Antibody variants against macrophage migration inhibitory factor

Our target is macrophage migration inhibitory factor: MPMFLVNTNVAKSDIPPALLSEATEELAKAMGKPVQYLAVHIIPDQLMMFGGKGDPCALCSLHSIGKMEGAQKRYSKLLCGLLNKHLGISPDRIYVNFFDMEAANVAWNNSTFG

Our starting binder is an antibody Fv: VH: QVQLQESGPGLVKPSETLSLTCTVSGFSVRSYRLHWVRQAPGKGLEWLGVIYYMDDTDYNTPFTSRLTISVDTSKNQFSLKLSSVTAADTAVYYCARMKRQAFDHWGQGTLVTVSS VL: EIVLTQSPDFQSVTPKEKVTITCRASQSLDSYLHWYQQKPDQSPKLLIKHASTLESGIPSRFSGSGSGTDFTLTINSLEAEDAATYYCQQYYTTLLTFGQGTKLEIK

This is the structural model for those sequences.
């Protein structure tokens, strides 16, 4: 159910494949979710500016069923750390939006979770 | 104008700690992933490790118990400590900056000899 | 660990010849491989990014090709200044590895 999306101006050739697998594994561990329910999507080569500058940056979202109350700071540290480690993006050039989803509004395998 | 320069003792006794500092200019140590690479005489390049933003690190597997990489932001430096050295640790040590997933600038290298 | 095996280890070459150096990976890297040049008593210098992209300021006689497990660095019409050791380096994982090197000497 967790869906992690990253939009970045980092070139596709600079996106190491390990980012996808590590983000999946680390998010599953941090959120207590099985890896089979995680989706990670990296969209490179985007026309982006952060703080008026074209340096490496990212705009991210994390959608998940249930409330993440109190955990958002911990997830932000994890996600920003992964993006810095793999892409060299400074954490002060990353926004992460968090979305608590109602189970009825998430569908998988021809059914909703609600 | 981007420069990296290694410094430290050229001779270290076996079982002691090898300690090196990389001083950088033309950029901030907080702006890039920073690496150490070494090269034993007549041998190839060996990657040692990297330090990230927030002082997180990754080390090459043989070195995980002996290697520490750290940053001193106020001096614009980062450092390497390798404990319990032997003659096998004799090498030229390079610091390097990573930009766009490649080492775009290297220090000139410093030879460290491990000998009694 | 991803092992990179270069071939040959050593080659004696004549100026103006075409030189080919290979790098074989123990697993697929896609195109996540760089090439570096190291002249005697100097630091390494980036030549080729991402298997085939020539770094700025590098002469056009250098080219890179390949993907997956087999990669090639080509020097078309060798010059005397190209006498050096050449290294491939993978960045498919965050634990980086280099090939063992290929030394070119001028006859």
């Amino acid at each position: 159910m967790p869906m992690f999306l990253v939009n970045t101006n980092v070139a596709k050739s600079d996106i190491p494949p390990a980012l996808l697998s590590e983000a999946t594994e680390e998010l599953a561990k941090a959120m207590g979710k099985p890896v089979q329910y995680l989706a990670v999507h990296i969209i490179p080569d985007q026309l982006m500016m952060f703080g008026g500058k074209g340096d490496p940056c990212a705009l991210c979202s994390l959608h998940s069923i249930g409330k993440m109350e109190g955990a958002q700071k911990r997830y932000s540290k994890l996600l920003c750390g992964l993006l810095n480690k793999h892409l060299g993006i400074s954490p002060d050039r990353i926004y992460v939006n968090f979305f608590d989803m109602e189970a009825a509004n998430v569908a998988w395998n021809n059914s909703t979770f609600g | 104008q981007v420069q990296l320069q290694e410094s430290g003792p050229g001779l270290v006794k076996p079982s002691e700690t090898l300690s090196l500092t990389c001083t950088v200019s033309g950029f901030s140590v907080r702006s890039y992933r920073l690496h150490w690479v070494r090269q034993a005489p007549g041998k190839g390049l060996e990657w040692l490790g990297v330090i990230y933003y927030m002082d997180d690190t990754d080390y090459n597997t043989p070195f995980t118990s002996r290697l520490t990489i750290s940053v001193d932001t106020s001096k614009n430096q980062f450092s390497l400590k390798l404990s319990s050295v032997t003659a096998a640790d004799t090498a030229v040590y390079y610091c390097a900056r990573m930009k766009r997933q490649a080492f775009d600038h290297w220090g000139q290298g410093t030879l460290v000899t491990v000998s009694s | 660990e991803i092992v990179l095996t270069q071939s040959p280890d050593f080659q004696s070459v004549t100026p103006k010849e075409k030189v080919t150096i290979t790098c074989r990976a123990s697993q697929s890297l896609d195109s996540y491989l760089h090439w570096y040049q190291q002249k005697p008593d100097q630091s390494p210098k980036l030549l080729i990014k991402h298997a085939s992209t020539l770094e700025s300021g590098i002469p056009s006689r250098f080219s890179g090709s390949g993907s997956g497990t087999d990669f090639t660095l080509t020097i078309n019409s060798l010059e005397a200044e190209d006498a050096a050791t050449y290294y491939c380096q993978q960045y498919y994982t965050t634990l980086l590895t280099f090939g063992q090197g290929t030394k070119l000497e001028i006859k």

The site has two parts: a target loop running through Ser13 and Asp14 to Pro17, and a helix end bearing Asn84, Lys85 and His86, with the loop beyond it. Binder residues are always labelled heavy or light, and numbering is sequential along each chain. Every structure here is computed, and every binding outcome is inferred from those structures without measurement.

1. We begin with heavy Y52W and light Y32D/Y92F. Heavy Tyr52 rests on target Lys85 and light Tyr92 on target Pro17, while light Tyr32 covers target Ile15 to Pro17 and hydrogen-bonds to the Ile15 backbone. The predicted affinity falls far below that of the start, our working design. No reliable pose emerges, but a small, charged aspartate seems a poor partner for two prolines.

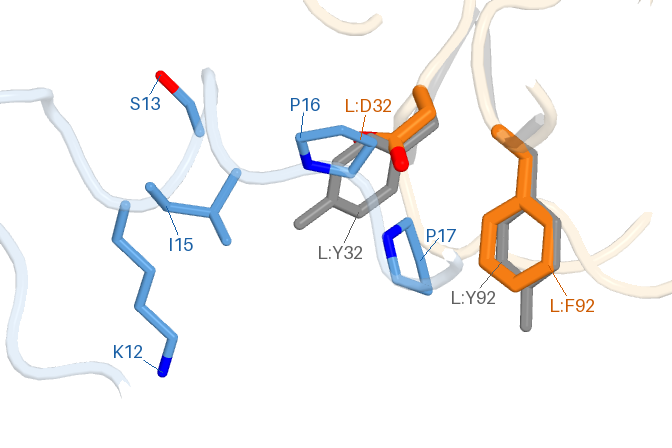
Light Y32D/Y92F is overlaid on the earlier pose near target Ile15 to Pro17, with old side chains gray, new ones orange and target residues blue. The close-ups each come from a single predicted structure, whose polar contacts are dashed; the text counts only contacts that most of the models share.

2. Next comes heavy R100S with light Y32L/Y91N. Heavy Arg100 grazes target Asp14, light Tyr32 lies on the target prolines, and light Tyr91 hydrogen-bonds to the backbone of target Ser13. This mutant is predicted to bind far more weakly than the working design. Its placement is uncertain; plausibly, the shorter side chains cannot reach the backbone that both tyrosines hold.

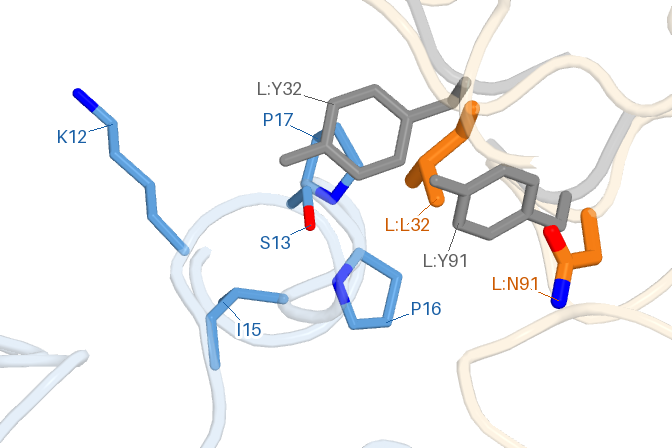
Light Y32L/Y91N is overlaid on the earlier pose beside target Ser13, Ile15 and Pro17.

3. Now take heavy R33N/Q101H with light K49Y. Heavy Arg33 bonds to the target backbone at Lys85 and His86, heavy Gln101 does so at Asp14 and His86, and light Lys49, in the framework, forms a salt bridge with target Asp14. With these substitutions, the binder is expected to grip far more loosely. The model cannot place it confidently, perhaps because polar links to both halves of the site change together.

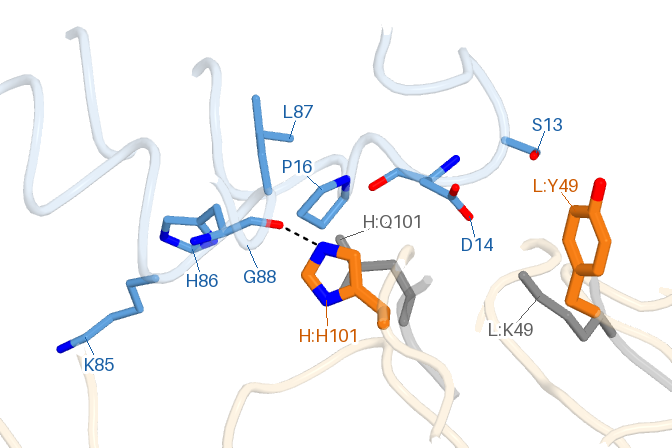
Heavy Q101H and light K49Y appear with target Asp14 and His86.

4. Heavy R30S/S31N with light T93S changes three loop residues that have no steady target contact. On this prediction, binding would be about the same. Heavy Asn31 brushes target Gly88 and Ser90, while light Thr94 slips off target Lys85 and His86. These peripheral changes seem to matter little, and we keep the start.

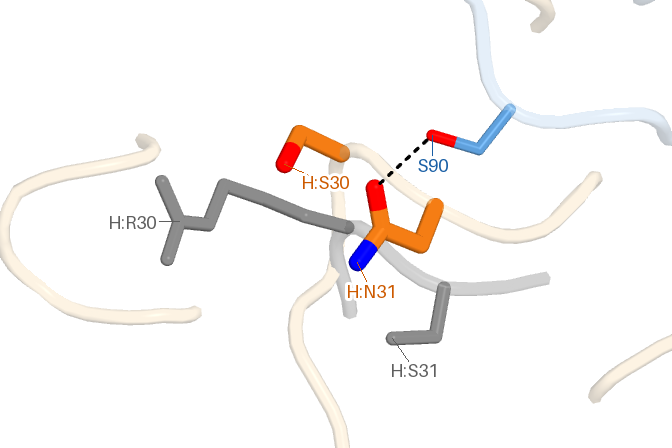
Heavy R30S/S31N appears near target Ser90.

5. Consider heavy K99Y with light D30E/T94V. Of the old residues, only light Thr94, in CDR-L3, steadily touches the target, at Lys85 and His86. In silico this looks like an upgrade, and it becomes the working design. Heavy Tyr99 reaches target Pro56, light Val94 lies against target Lys85, and light Glu30 stays free. Added nonpolar contact may explain the gain, though we cannot credit any one substitution.

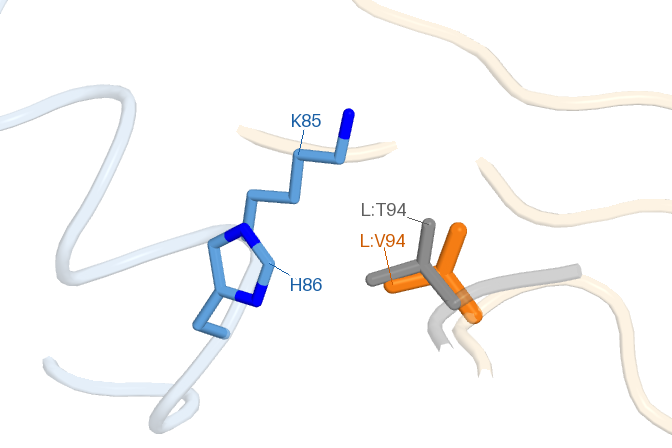
Light T94V appears with target Lys85 and His86.

6. We turn to heavy R100K with light Y32V/V94L. Heavy Arg100 skims target Asp14, light Tyr32 covers target Ile15 to Pro17, and light Val94 meets target Lys85. The computed affinity trails that of the working design by a wide margin. There is no dependable pose, but a likely cause is light Val32, which offers neither a ring nor a hydroxyl.

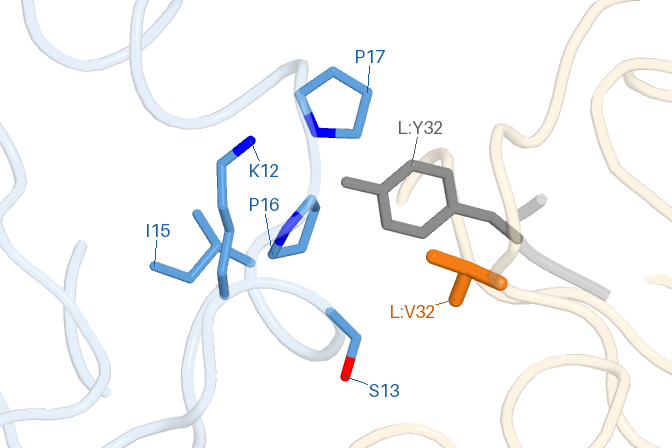
Light Y32V appears beside target Ile15, Pro16 and Pro17.

7. Heavy Q101V with light Y32P/V94Q replaces the glutamine bridging target Asp14 and His86, the tyrosine on the target prolines, and the valine on target Lys85. This binder is modelled as binding far more weakly. It has no convincing pose, and since valine and proline side chains cannot hydrogen-bond, lost links to the target backbone probably contribute.

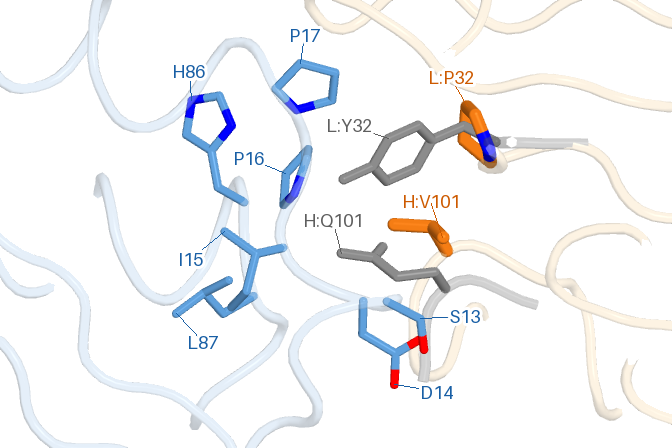
Light Y32P and heavy Q101V are overlaid on the earlier pose near target Asp14, Pro17 and His86.

8. Heavy R33S/Y52R/D58N alters the surroundings of target Lys85: heavy Arg33 holds its backbone, heavy Tyr52 lies against it, and heavy Asp58 pairs with its charge. Once these changes are made, the predicted grip is far looser. The pose is unresolved, but removing a negative charge and adding an arginine beside a lysine is probably unfavorable.

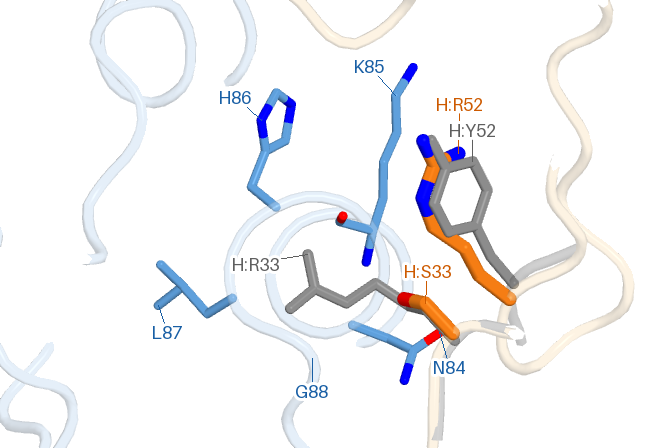
Heavy R33S/Y52R is overlaid on the earlier pose beside target Asn84 to Gly88.

9. Heavy M54N is a single substitution in CDR-H2, where the methionine makes no lasting target contact. By this prediction it would make binding much stronger, so we carry it forward. Heavy Asn54 only grazes target Gly81, which does not explain so large a gain. A small polar residue may simply suit this loop better.

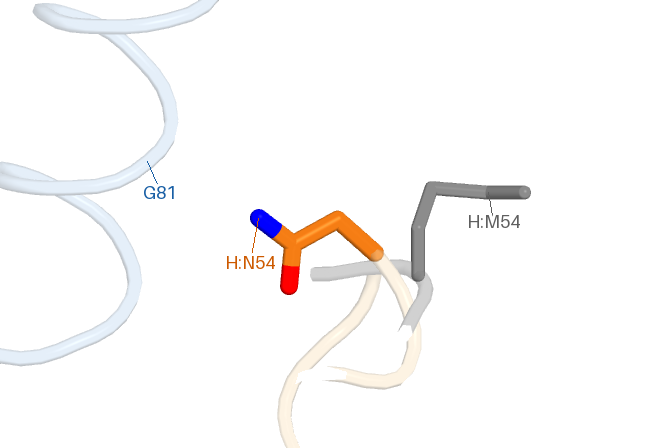
Heavy M54N appears near target Gly81.

10. Heavy R33G removes the CDR-H1 side chain that currently bonds to the backbone of target Lys85 and leans on target Lys85 and Gly88. Checked computationally, it looks like a severe downgrade. No trustworthy pose remains, but this substitution stands alone, so the arginine matters. Its long reach and hydrogen-bond donors probably suit the exposed carbonyls at the end of the target helix.

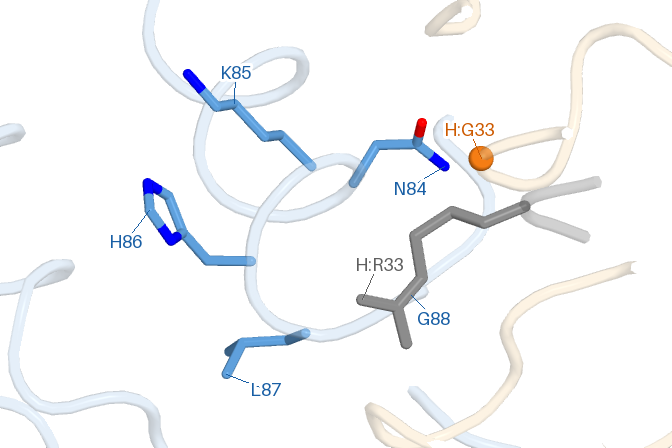
Heavy R33G appears with target Lys85, His86 and Gly88.

11. Next is heavy Y52H/Y53L with light V94L. Heavy Tyr52 and light Val94 touch target Lys85; heavy Tyr53 touches target Asn84 and Pro91, with a backbone hydrogen bond to the former. The predicted affinity exceeds that of the working design, and we keep all three substitutions. Heavy His52 stays on target Lys85, heavy Leu53 meets target Gly88, and light Leu94 spans target Lys85 and His86. Heavy Asn54 takes over the bond to target Asn84, and heavy Arg33 regains the target His86 backbone. A better fit at the helix end may outweigh the losses: heavy Tyr99 leaves target Pro56, light Lys49 loses its salt bridge, and light His50 loses its bond to target Ser13.

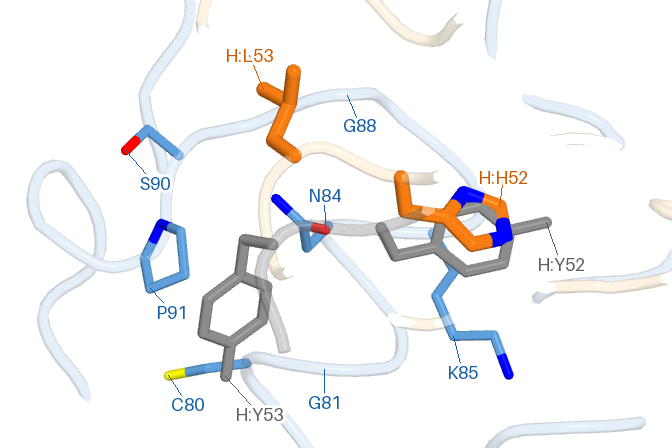
Heavy Y52H/Y53L appears with target Asn84, Lys85, Gly88 and Pro91.

12. Now consider heavy H52T with light K49R/L94F. Heavy His52 touches target Lys85, light Leu94 touches target Lys85 and His86, and light Lys49 just reaches target Asp14. This mutant is predicted to bind about as strongly as the working design, which we retain. Heavy Thr52 and light Phe94 preserve the packing, and light Arg49 makes no steady contact. Heavy Thr52 and Leu53 gain hydrogen bonds to target Asn84 as heavy Asn54 loses its own, so the changes may cancel.

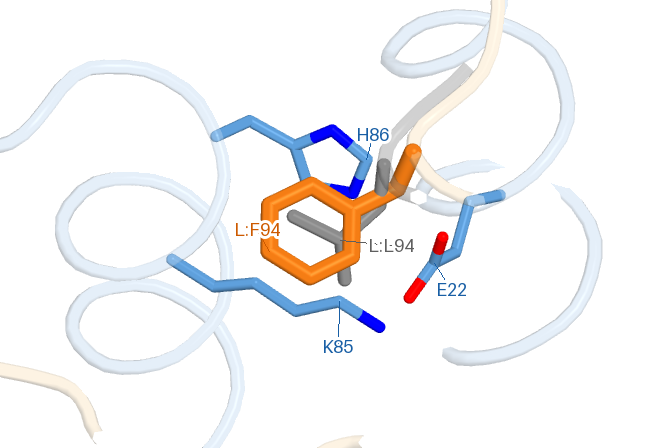
Light L94F appears with target Glu22, Lys85 and His86.

13. Take heavy L53Y/N54D with light S31E. Heavy Leu53 rests on target Gly88, heavy Asn54 has a backbone hydrogen bond with target Asn84, and light Ser31 has no steady partner. So altered, the binder is expected to hold the target far more loosely. We have no reliable contacts to inspect. Earlier working designs tolerate heavy Tyr53, so suspicion falls on the new negative charges.

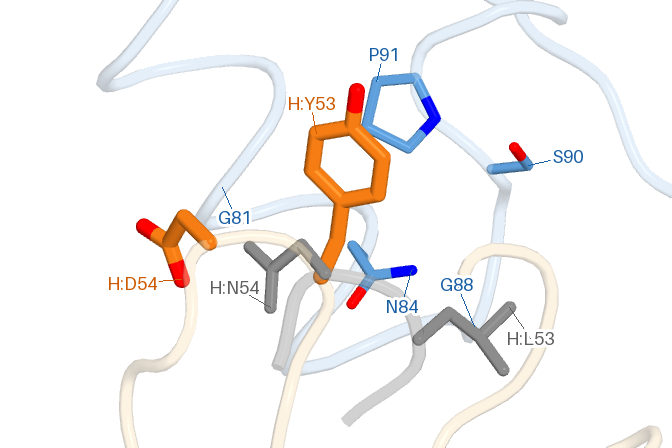
Heavy L53Y/N54D appears near target Gly81, Asn84 and Gly88.

14. Heavy R33K with light Y32F/H50Y changes the arginine at the target helix end, the tyrosine now bonded to the backbone of target Lys12 and Ile15, and the histidine against target Ser13. On this prediction, binding would be much weaker. The pose is uncertain, but chemical resemblance seems insufficient: lysine lacks arginine's forked donor group, and phenylalanine lacks tyrosine's hydroxyl.

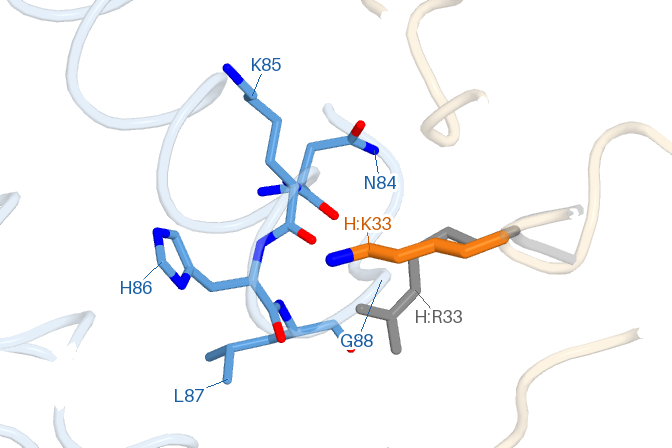
Heavy R33K is overlaid on the earlier pose near target Lys85, His86 and Gly88.

15. We move to heavy H52S/Q101I with light Y91L. Heavy His52 contacts target Lys85, heavy Gln101 links the target backbone at Asp14 and His86, and light Tyr91 bonds to it at Ser13. In silico this looks like a large downgrade. It yields no credible pose, plausibly because two hydrogen-bonding side chains become purely hydrocarbon.

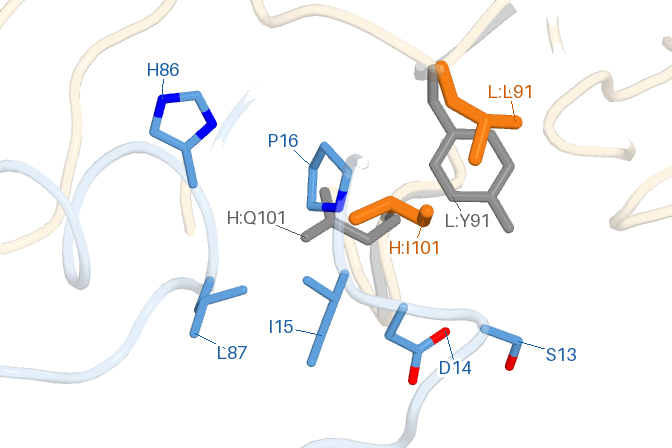
Heavy Q101I and light Y91L appear with target Ser13, Asp14 and His86.

16. Light Y91F removes just the hydroxyl from the tyrosine bonded to the backbone of target Ser13. The modelled affinity lies far below that of the working design. Although the mutant cannot be placed with confidence, its ring is retained, which points to the lost hydrogen bond as the cause.

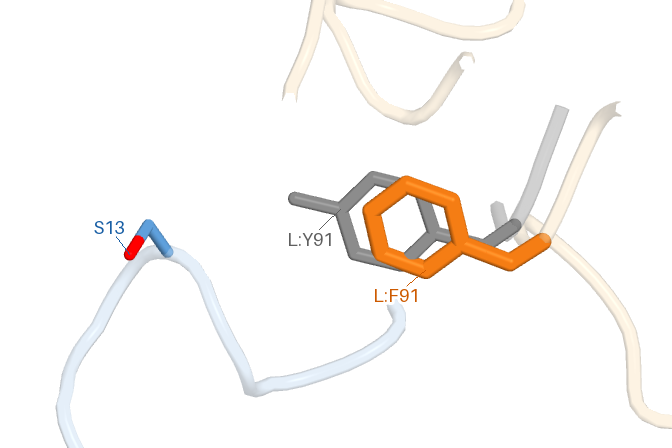
Light Y91F appears beside target Ser13.

The best design is mutant 11, which carries heavy Y52H/Y53L/M54N/K99Y and light D30E/T94L relative to the start. It has a confidently modelled interface and is predicted to bind far more strongly than the start.

Here is its sequence: VH: QVQLQESGPGLVKPSETLSLTCTVSGFSVRSYRLHWVRQAPGKGLEWLGVIHLNDDTDYNTPFTSRLTISVDTSKNQFSLKLSSVTAADTAVYYCARMYRQAFDHWGQGTLVTVSS VL: EIVLTQSPDFQSVTPKEKVTITCRASQSLESYLHWYQQKPDQSPKLLIKHASTLESGIPSRFSGSGSGTDFTLTINSLEAEDAATYYCQQYYTLLLTFGQGTKLEIK

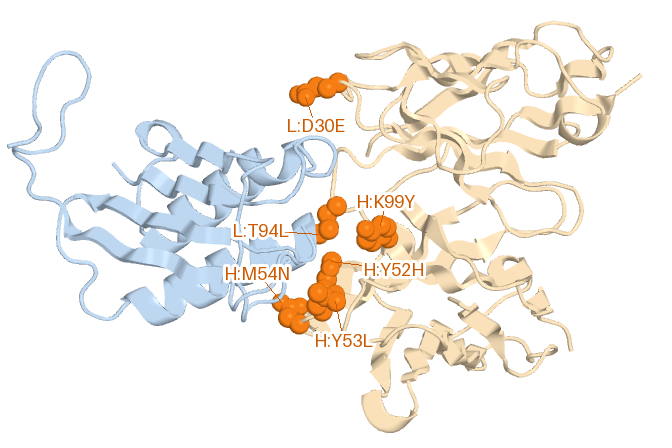
The whole final complex shows the target in pale blue and the binder in pale orange, with side chains that differ from the start as orange spheres.

So what does this target want? The predictions favor side chains that hydrogen-bond to its backbone. Single substitutions support heavy Arg33 at the helix end and light Tyr91 at target Ser13. Combined substitutions suggest keeping light Tyr32 across the target prolines and heavy Gln101 between the two halves of the site.

Around target Lys85, the favored designs keep the negative charge of heavy Asp58, while heavy position 52 and light position 94 accept several packing side chains, with histidine and leucine respectively in the best design. At heavy position 54, asparagine is strongly preferred to methionine. The predictions argue against shortening the backbone-binding side chains or stripping their polar groups and, more tentatively, against placing new positive charge beside target Lys85 or adding acids at heavy position 54 and light position 31.